Side-chain swaps in a minibinder against a DUF4149 protein

The target is a DUF4149 domain-containing protein from the Bacteroidota/Chlorobiota group.

Target sequence: MKSLRMRYFFLPLFLLSLYVVWAQSDTFSQDFKKFRFQYKKNNRVGMWILGSWAVGNMLASGAVLAFAKPQDESKYFYQMNIMWNTVNLGLAGLGLYQNYQSDEMLTWQSVLAEHHQMQKILLFNAGLDVGYIMTGFFLKEKAKTAQKLPERLRGWGKSLILQGAFLLAFDVGLTIAHSKNGSKMQKFLEKVQITSTENGIGLIYFLH

Starting binder sequence: MSREIAERLVAALLAFFKAFLRADSDDDDGDDDDDDDNAFMFFLLYLNARQQLMIIQNSNRRRRRRRRR

Predicted starting complex, target first:
Amino acid sequence: MKSLRMRYFFLPLFLLSLYVVWAQSDTFSQDFKKFRFQYKKNNRVGMWILGSWAVGNMLASGAVLAFAKPQDESKYFYQMNIMWNTVNLGLAGLGLYQNYQSDEMLTWQSVLAEHHQMQKILLFNAGLDVGYIMTGFFLKEKAKTAQKLPERLRGWGKSLILQGAFLLAFDVGLTIAHSKNGSKMQKFLEKVQITSTENGIGLIYFLH
Amino acid sequence: MSREIAERLVAALLAFFKAFLRADSDDDDGDDDDDDDNAFMFFLLYLNARQQLMIIQNSNRRRRRRRRR
Repeated sequence: MKSLRMRYFFLPLFLLSLYVVWAQSDTFSQDFKKFRFQYKKNNRVGMWILGSWAVGNMLASGAVLAFAKPQDESKYFYQMNIMWNTVNLGLAGLGLYQNYQSDEMLTWQSVLAEHHQMQKILLFNAGLDVGYIMTGFFLKEKAKTAQKLPERLRGWGKSLILQGAFLLAFDVGLTIAHSKNGSKMQKFLEKVQITSTENGIGLIYFLH
Repeated sequence: MSREIAERLVAALLAFFKAFLRADSDDDDGDDDDDDDNAFMFFLLYLNARQQLMIIQNSNRRRRRRRRR
């Protein structure tokens, strides 16, 4: 015994289940886009900070060299500041230019791989920054016994300490920003996997 | 292409540094004793350039408009 009311009763439930499946897939896509947006924003802000530091250093050091015409240790300090930050400015500009370009074909796997690689790169760079600071102190100590140009060693040493300290703060700060973004995405992925195992749907989006 | 552009930028920046260091050594001091210190500082500037380049290359991967299938 089958009635028309039984058929009409199940049709709305079927349509509701299709809507729920569609809504879950849309929510995951939005979380993926949010993660990528924050990743690019972190990098963009980092490049703006690096470039601003470089411009400020080059302008201040250039003005002192041009107008005060310092001698000895101070001359070498400001000269090295300019050289170091010419590199930072050029690469900050390149990074900003590339960051503002659109990404079109992204897979979840490639985005996650970029995130993990970025963390490895930033930690390696932080180690090098500590090396710059230590080299700066070494040059200042070497200057105490140097027979030739001890003022150059002192000036270069002070510059390395300043620039290394900034780069260390920059690399650590960017590492922290990326780690916060990664932790949020990890928690979302764990929730989606648990829910999808119960419903059998979310795993398909991880493969895309 | 973008890797090639980045490598050329690094090379140009390092060439600029070499010229700047040479201009400083035009003082009447002997140049032989400066070579080791200049080479070391050049190496450190190179490392800084590579550090920033690694960040940039990883942060800005280009999409591939390839359809293999």

All structures and binding effects described here are computed predictions, not measurements.

1. Q: Up, down, or flat: predicted binding after the binder swaps Phe17→Trp/Phe20→Leu/Gln51→Leu/Arg61→Lys? A: Down. The variant has no reliable pose, so only the old contacts offer clues. Both binder phenylalanines rest on target Met83, and binder Gln51 hydrogen-bonds to target Asp129 and Tyr132. A leucine side chain cannot make those bonds, which may contribute. The starting design remains the incumbent.

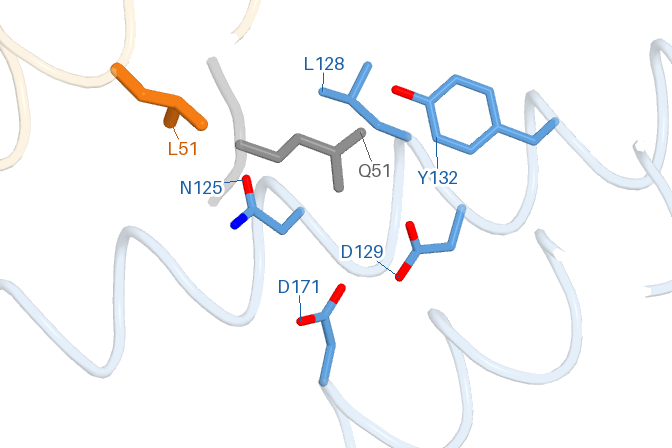
Gln51→Leu on the earlier pose, old side chain gray and new orange, with target Asn125, Asp129 and Tyr132 in blue. Only one of the repeated predictions is pictured each time, with dashes for its possible hydrogen bonds; some don't hold up in repeat predictions, and the text doesn't count them.

2. Q: Is Asn38→Trp/Met54→Leu predicted to be affinity-enhancing, affinity-reducing, or neutral? A: Neutral. Binder Asn38 only grazes the target, whereas tryptophan lies against target Met83 and Trp156, and Leu54 keeps methionine's contact with target Ile121. Losses elsewhere, including binder Asp37's salt bridge to target Lys142, may offset the added packing. The incumbent stays.

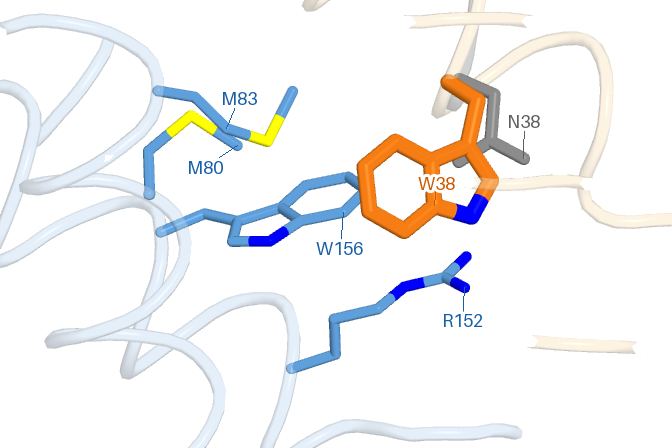
Asn38→Trp beside target Met83, Arg152 and Trp156.

3. Q: Does Asp27→Val/Leu47→Gly reduce the binder's affinity? A: Yes, predicted affinity decreases, and no dependable pose emerges. Binder Asp27 has no steady partner, but Leu47 leans on target Tyr132. Glycine removes that side chain and tends to loosen helices, making it the likelier cause. Neither swap is kept.

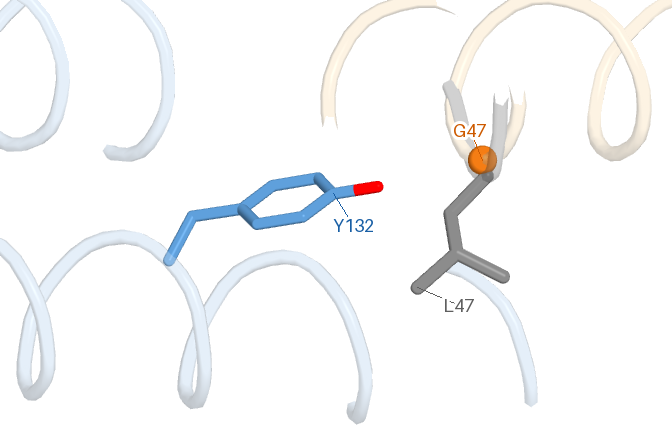
Leu47→Gly beside target Tyr132.

4. Q: Up, down, or flat: binding after Phe17→Met/Asp27→Ser/Leu44→Gln/Asn58→Met? A: Down, by prediction, with the binder's placement uncertain. In the incumbent, which stays, Leu44 sits among target Trp84, Tyr132 and Leu160, while Asn58 hydrogen-bonds to target Tyr39 and the backbone of target Glu114. Glutamine puts a polar group in a greasy site and methionine removes a bonding amide; either could hurt.

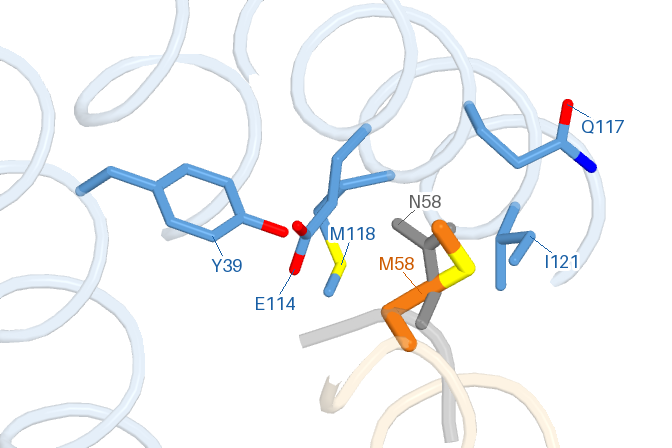
Asn58→Met among target Tyr39, Glu114 and Met118.

5. Q: How does Leu13→Val/Phe17→Met/Asp37→Asn/Arg64→Lys classify: affinity-enhancing, affinity-reducing, or neutral? A: Neutral, as modelled. Binder Met17 covers target Met83, Thr86 and Val87 as phenylalanine does. Binder Asn37 trades salt bridges with target Lys142 and Arg152 for a hydrogen bond to Lys142, suggesting that the negative charge is dispensable in this setting. The incumbent is unchanged.

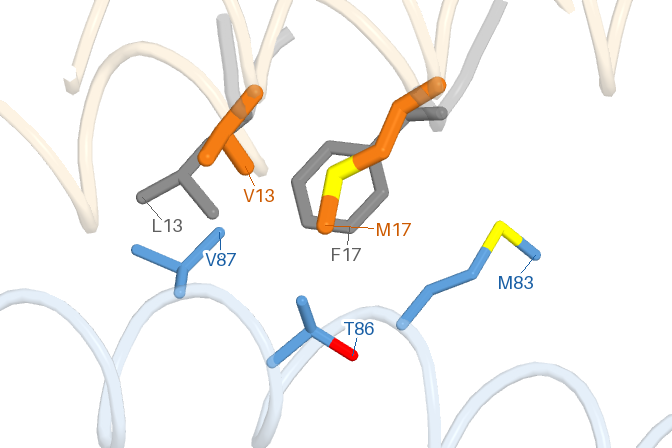
Phe17→Met/Leu13→Val near target Met83, Thr86 and Val87.

6. Q: Does Met41→Val/Arg63→Lys reduce affinity? A: No, computed affinity seems steady. The shorter binder Val41 still meets target Met80 and Trp156 but no longer reaches Leu160. Binder Lys63 adds a hydrogen bond to the backbone of target Gln98, which may compensate. Neither swap carries forward.

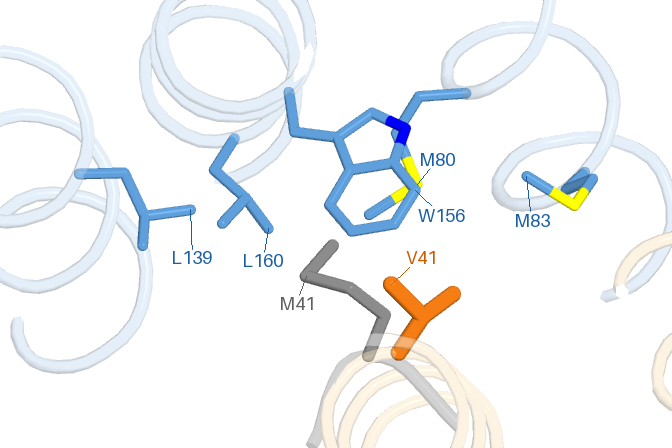
Met41→Val among target Met80, Trp156 and Leu160.

7. Q: Up, down, or flat: predicted binding after Leu45→Phe/Ser59→Ala? A: Up, by a large margin. Binder position 45 shifts from target Met83 and Trp84 to Val87, while Ala59 stays against target Asn43. On the binder's first helix, Leu9 gains target Gly90 and Leu91, and Leu13 gains target Val87. The ring may reseat the helices on this nonpolar surface, and alanine favors helix formation, but their effects cannot be separated. This variant becomes the incumbent.

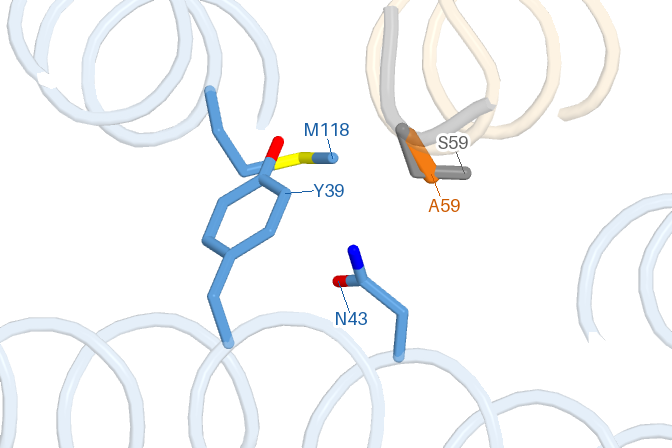
Ser59→Ala near target Tyr39, Asn43 and Met118.

8. Q: Is Asp28→Tyr/Asp34→Val affinity-enhancing, affinity-reducing, or neutral? A: Affinity-enhancing, in the prediction. Binder Asp28 hardly reaches the target, whereas tyrosine lies against target loop residues Lys148 and Leu149. Binder Val34 gives up aspartate's salt bridge with target Arg152 and also meets Leu149. Covering this loop seems to outweigh the lost charge pairing, even though binder Asp37 loses its bridge to Arg152 too. Both swaps join the incumbent.

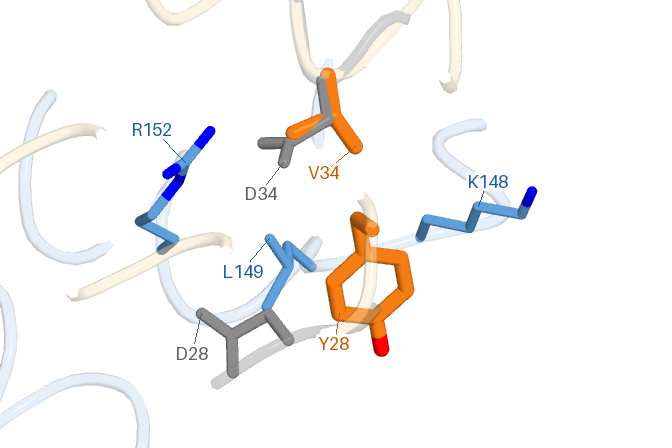
Asp28→Tyr/Asp34→Val near target Lys148, Leu149 and Arg152, with the old binder laid onto the new pose.

9. Q: Does Phe20→Val/Tyr28→Trp/Met41→Leu/Asn58→Ile reduce affinity? A: Yes, predicted affinity falls sharply. Binder Ile58 keeps asparagine's packing but loses its hydrogen bonds to target Tyr39 and Glu114. Binder Val20 loses target Gln79, and binder Leu41 loses target Leu160. The missing amide is a plausible cause, as in variant 4, though neither isolates it. The incumbent holds.

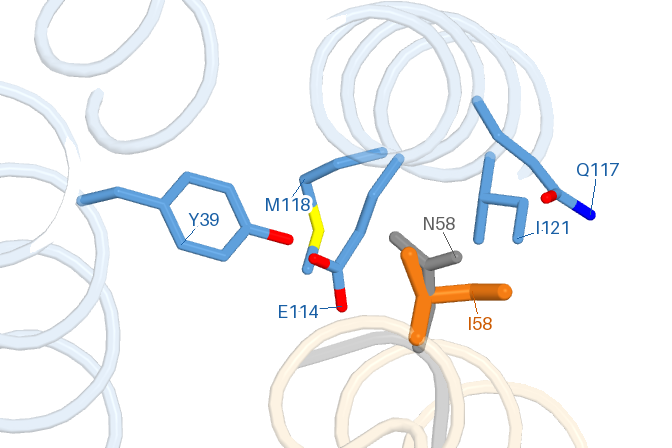
Asn58→Ile among target Tyr39, Glu114 and Ile121.

10. Q: Up, down, or flat: binding after Phe16→Trp/Met41→Glu? A: Far down, as computed, with no trustworthy pose. Binder Met41 sits among target Met80, Trp156 and Leu160, where burying a carboxylate is probably costly. Tryptophan may also crowd the spot where binder Phe16 meets target Met83. Both swaps are dropped.

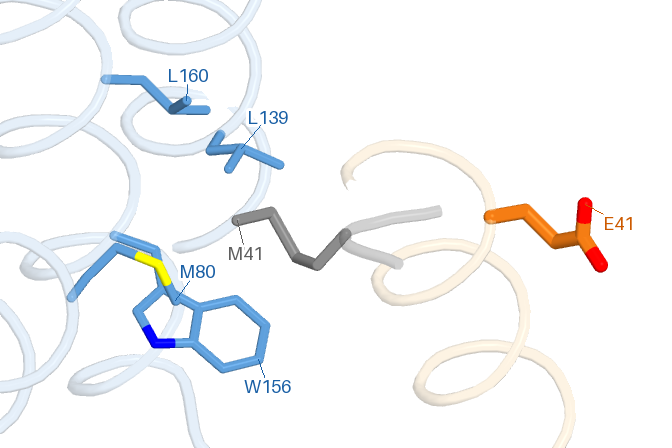
Met41→Glu on the earlier pose, among target Met80, Trp156 and Leu160.

11. Q: Which class fits Gln52→Asn/Ile56→Tyr: affinity-enhancing, affinity-reducing, or neutral? A: Affinity-reducing, by prediction. Binder Asn52 still touches target Leu91, while Tyr56 gives up target Met47 and picks up Leu94 and Gln98. Farther away, binder Leu44 parts from target Trp84 and Leu160, so the swaps may nudge the helix out of its seat. The incumbent stays.

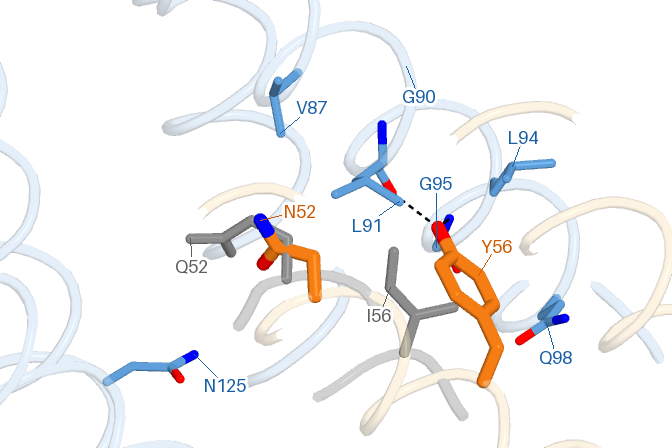
Gln52→Asn/Ile56→Tyr near target Leu91, Leu94 and Gln98, with the old binder laid onto the new pose.

12. Q: Does Asp24→Glu/Asp37→Glu/Asn48→Leu/Arg61→Pro reduce affinity? A: No, predicted affinity increases. Binder position 24 leaves target Arg152 for a salt bridge with target Lys75 and a hydrogen bond to Gln79. Binder Glu37 bridges target Arg152 as well as Lys142. Binder Leu48 adds target Val87 to its Trp84 contact, and binder Pro61 settles against target Glu114. Longer acids and extra nonpolar packing may both help. All four swaps enter the incumbent.

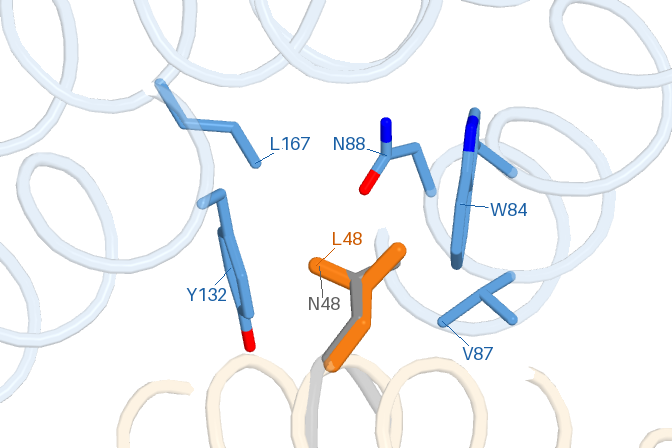
Asn48→Leu among target Trp84, Val87, Asn88 and Tyr132.

13. Q: Up, down, or flat: modelled binding after Leu13→Ile/Asp27→Pro? A: Down. Binder Ile13 keeps target Val87 but loses Thr86, and binder Met41 slips off target Trp84. Binder position 27 has no lasting contact either way. Isoleucine's branching near the backbone may fit less well, or proline may constrain the loop. Neither is retained.

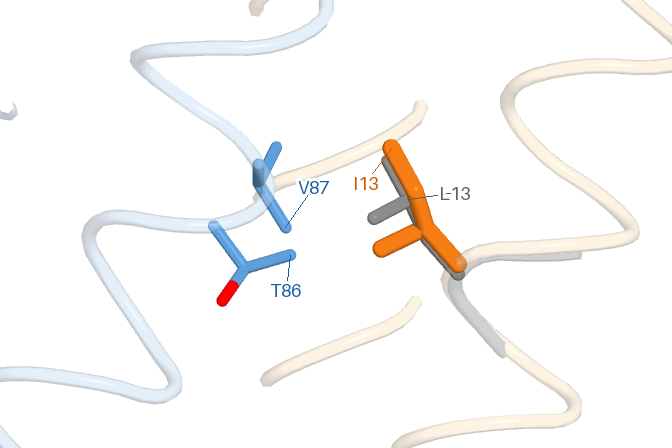
Leu13→Ile beside target Thr86 and Val87.

14. Q: Is Tyr28→Trp/Glu37→Lys/Ala49→Leu/Asn60→Asp affinity-enhancing, affinity-reducing, or neutral? A: Strongly affinity-reducing, as predicted, and the pose is unresolved. Binder Glu37 pairs with target Lys142 and Arg152, so lysine would face like charges. Repulsion could explain why this differs from the uncharged asparagine tolerated in variant 5, although the other swaps may contribute. The incumbent stands.

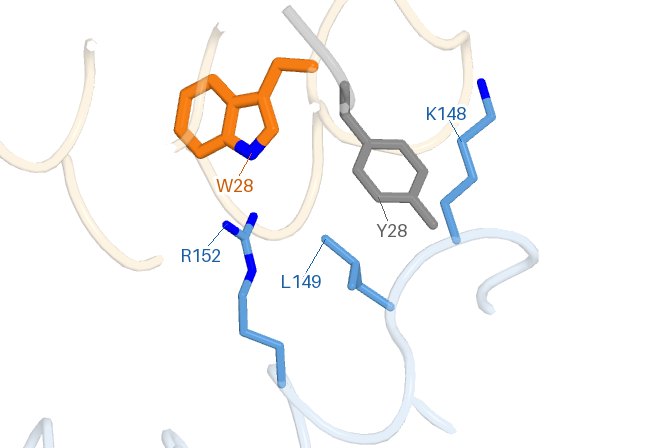
Tyr28→Trp on the earlier pose, near target Lys148, Leu149 and Arg152.

15. Q: Does Ser2→Leu/Leu13→Ile reduce affinity? A: Yes, computed affinity drops steeply. Binder Leu2 gains packing against target Tyr97 and Gln98, and Ile13 this time keeps both target Thr86 and Val87. Binder Leu44 loses target Trp84, but the contacts do not account for so large a fall. The variant is set aside.

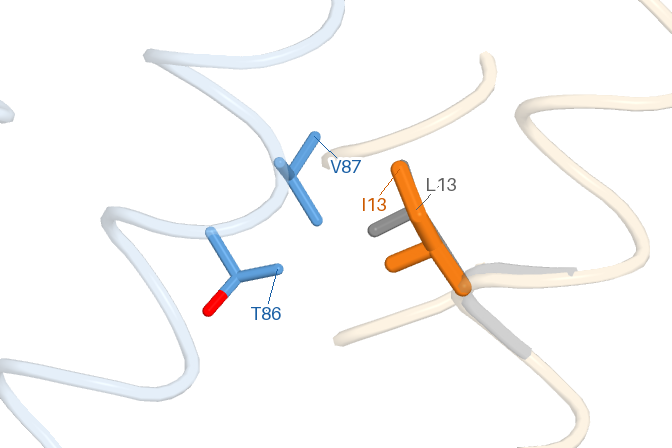
Leu13→Ile with target Thr86 and Val87.

16. Q: Up, down, or flat: predicted binding after Leu13→Phe/Tyr28→Gln? A: Down. Binder Phe13 extends to target Gly90, but binder Gln28 loses tyrosine's contact with target Lys148, and binder Met41 loses target Trp84. Thinner coverage of the loop or crowding by the new ring may be responsible. The incumbent remains.

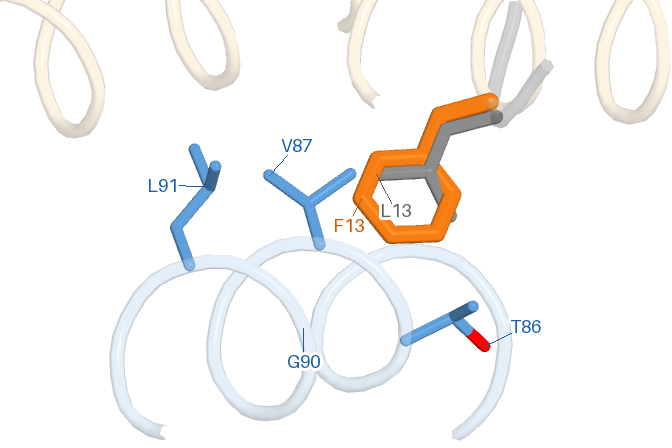
Leu13→Phe near target Thr86, Val87 and Gly90.

The best design overall is variant 12, predicted to bind far better than the start, with a confidently modelled interface. It carries Asp24→Glu/Asp28→Tyr/Asp34→Val/Asp37→Glu/Leu45→Phe/Asn48→Leu/Ser59→Ala/Arg61→Pro.

Final binder sequence: MSREIAERLVAALLAFFKAFLRAESDDYDGDDDVDDENAFMFFLFYLLARQQLMIIQNANPRRRRRRRR

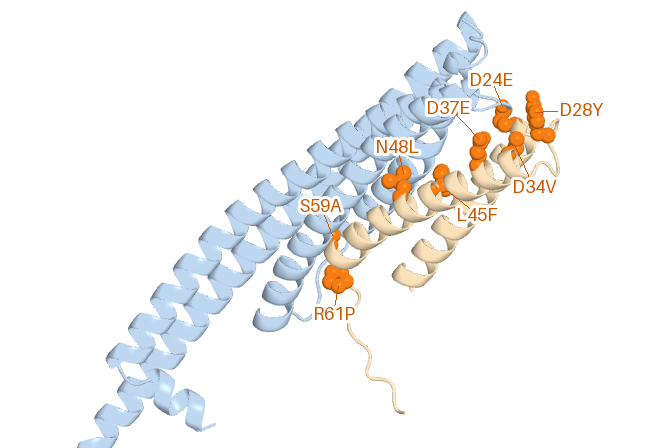
The final complex, target pale blue and binder pale orange, with side chains that differ from the start as orange spheres.

The predictions favor a nonpolar core, with binder Met41, Leu44, Phe45 and Leu48 against the target surface formed by Met80, Trp84, Val87, Trp156 and Leu160. Alongside it, binder Leu13, Phe16, Phe17 and Phe20 cover the stretch around target Met83 and Val87. They favor hydrogen-bonding amides at binder 51 and 58, facing target Asp129 and Tyr39 respectively. At the edge, they favor glutamates at binder 24 and 37, facing target Lys75, Lys142 and Arg152, and tyrosine at binder 28 against the target loop.

Because every variant combines swaps, the cautions are inferences: avoid polar or charged side chains at binder 41 and 44, glycine at 47, a positive charge at 37, nonpolar replacements at 51 and 58, a bulky ring at 56, and isoleucine or phenylalanine at 13.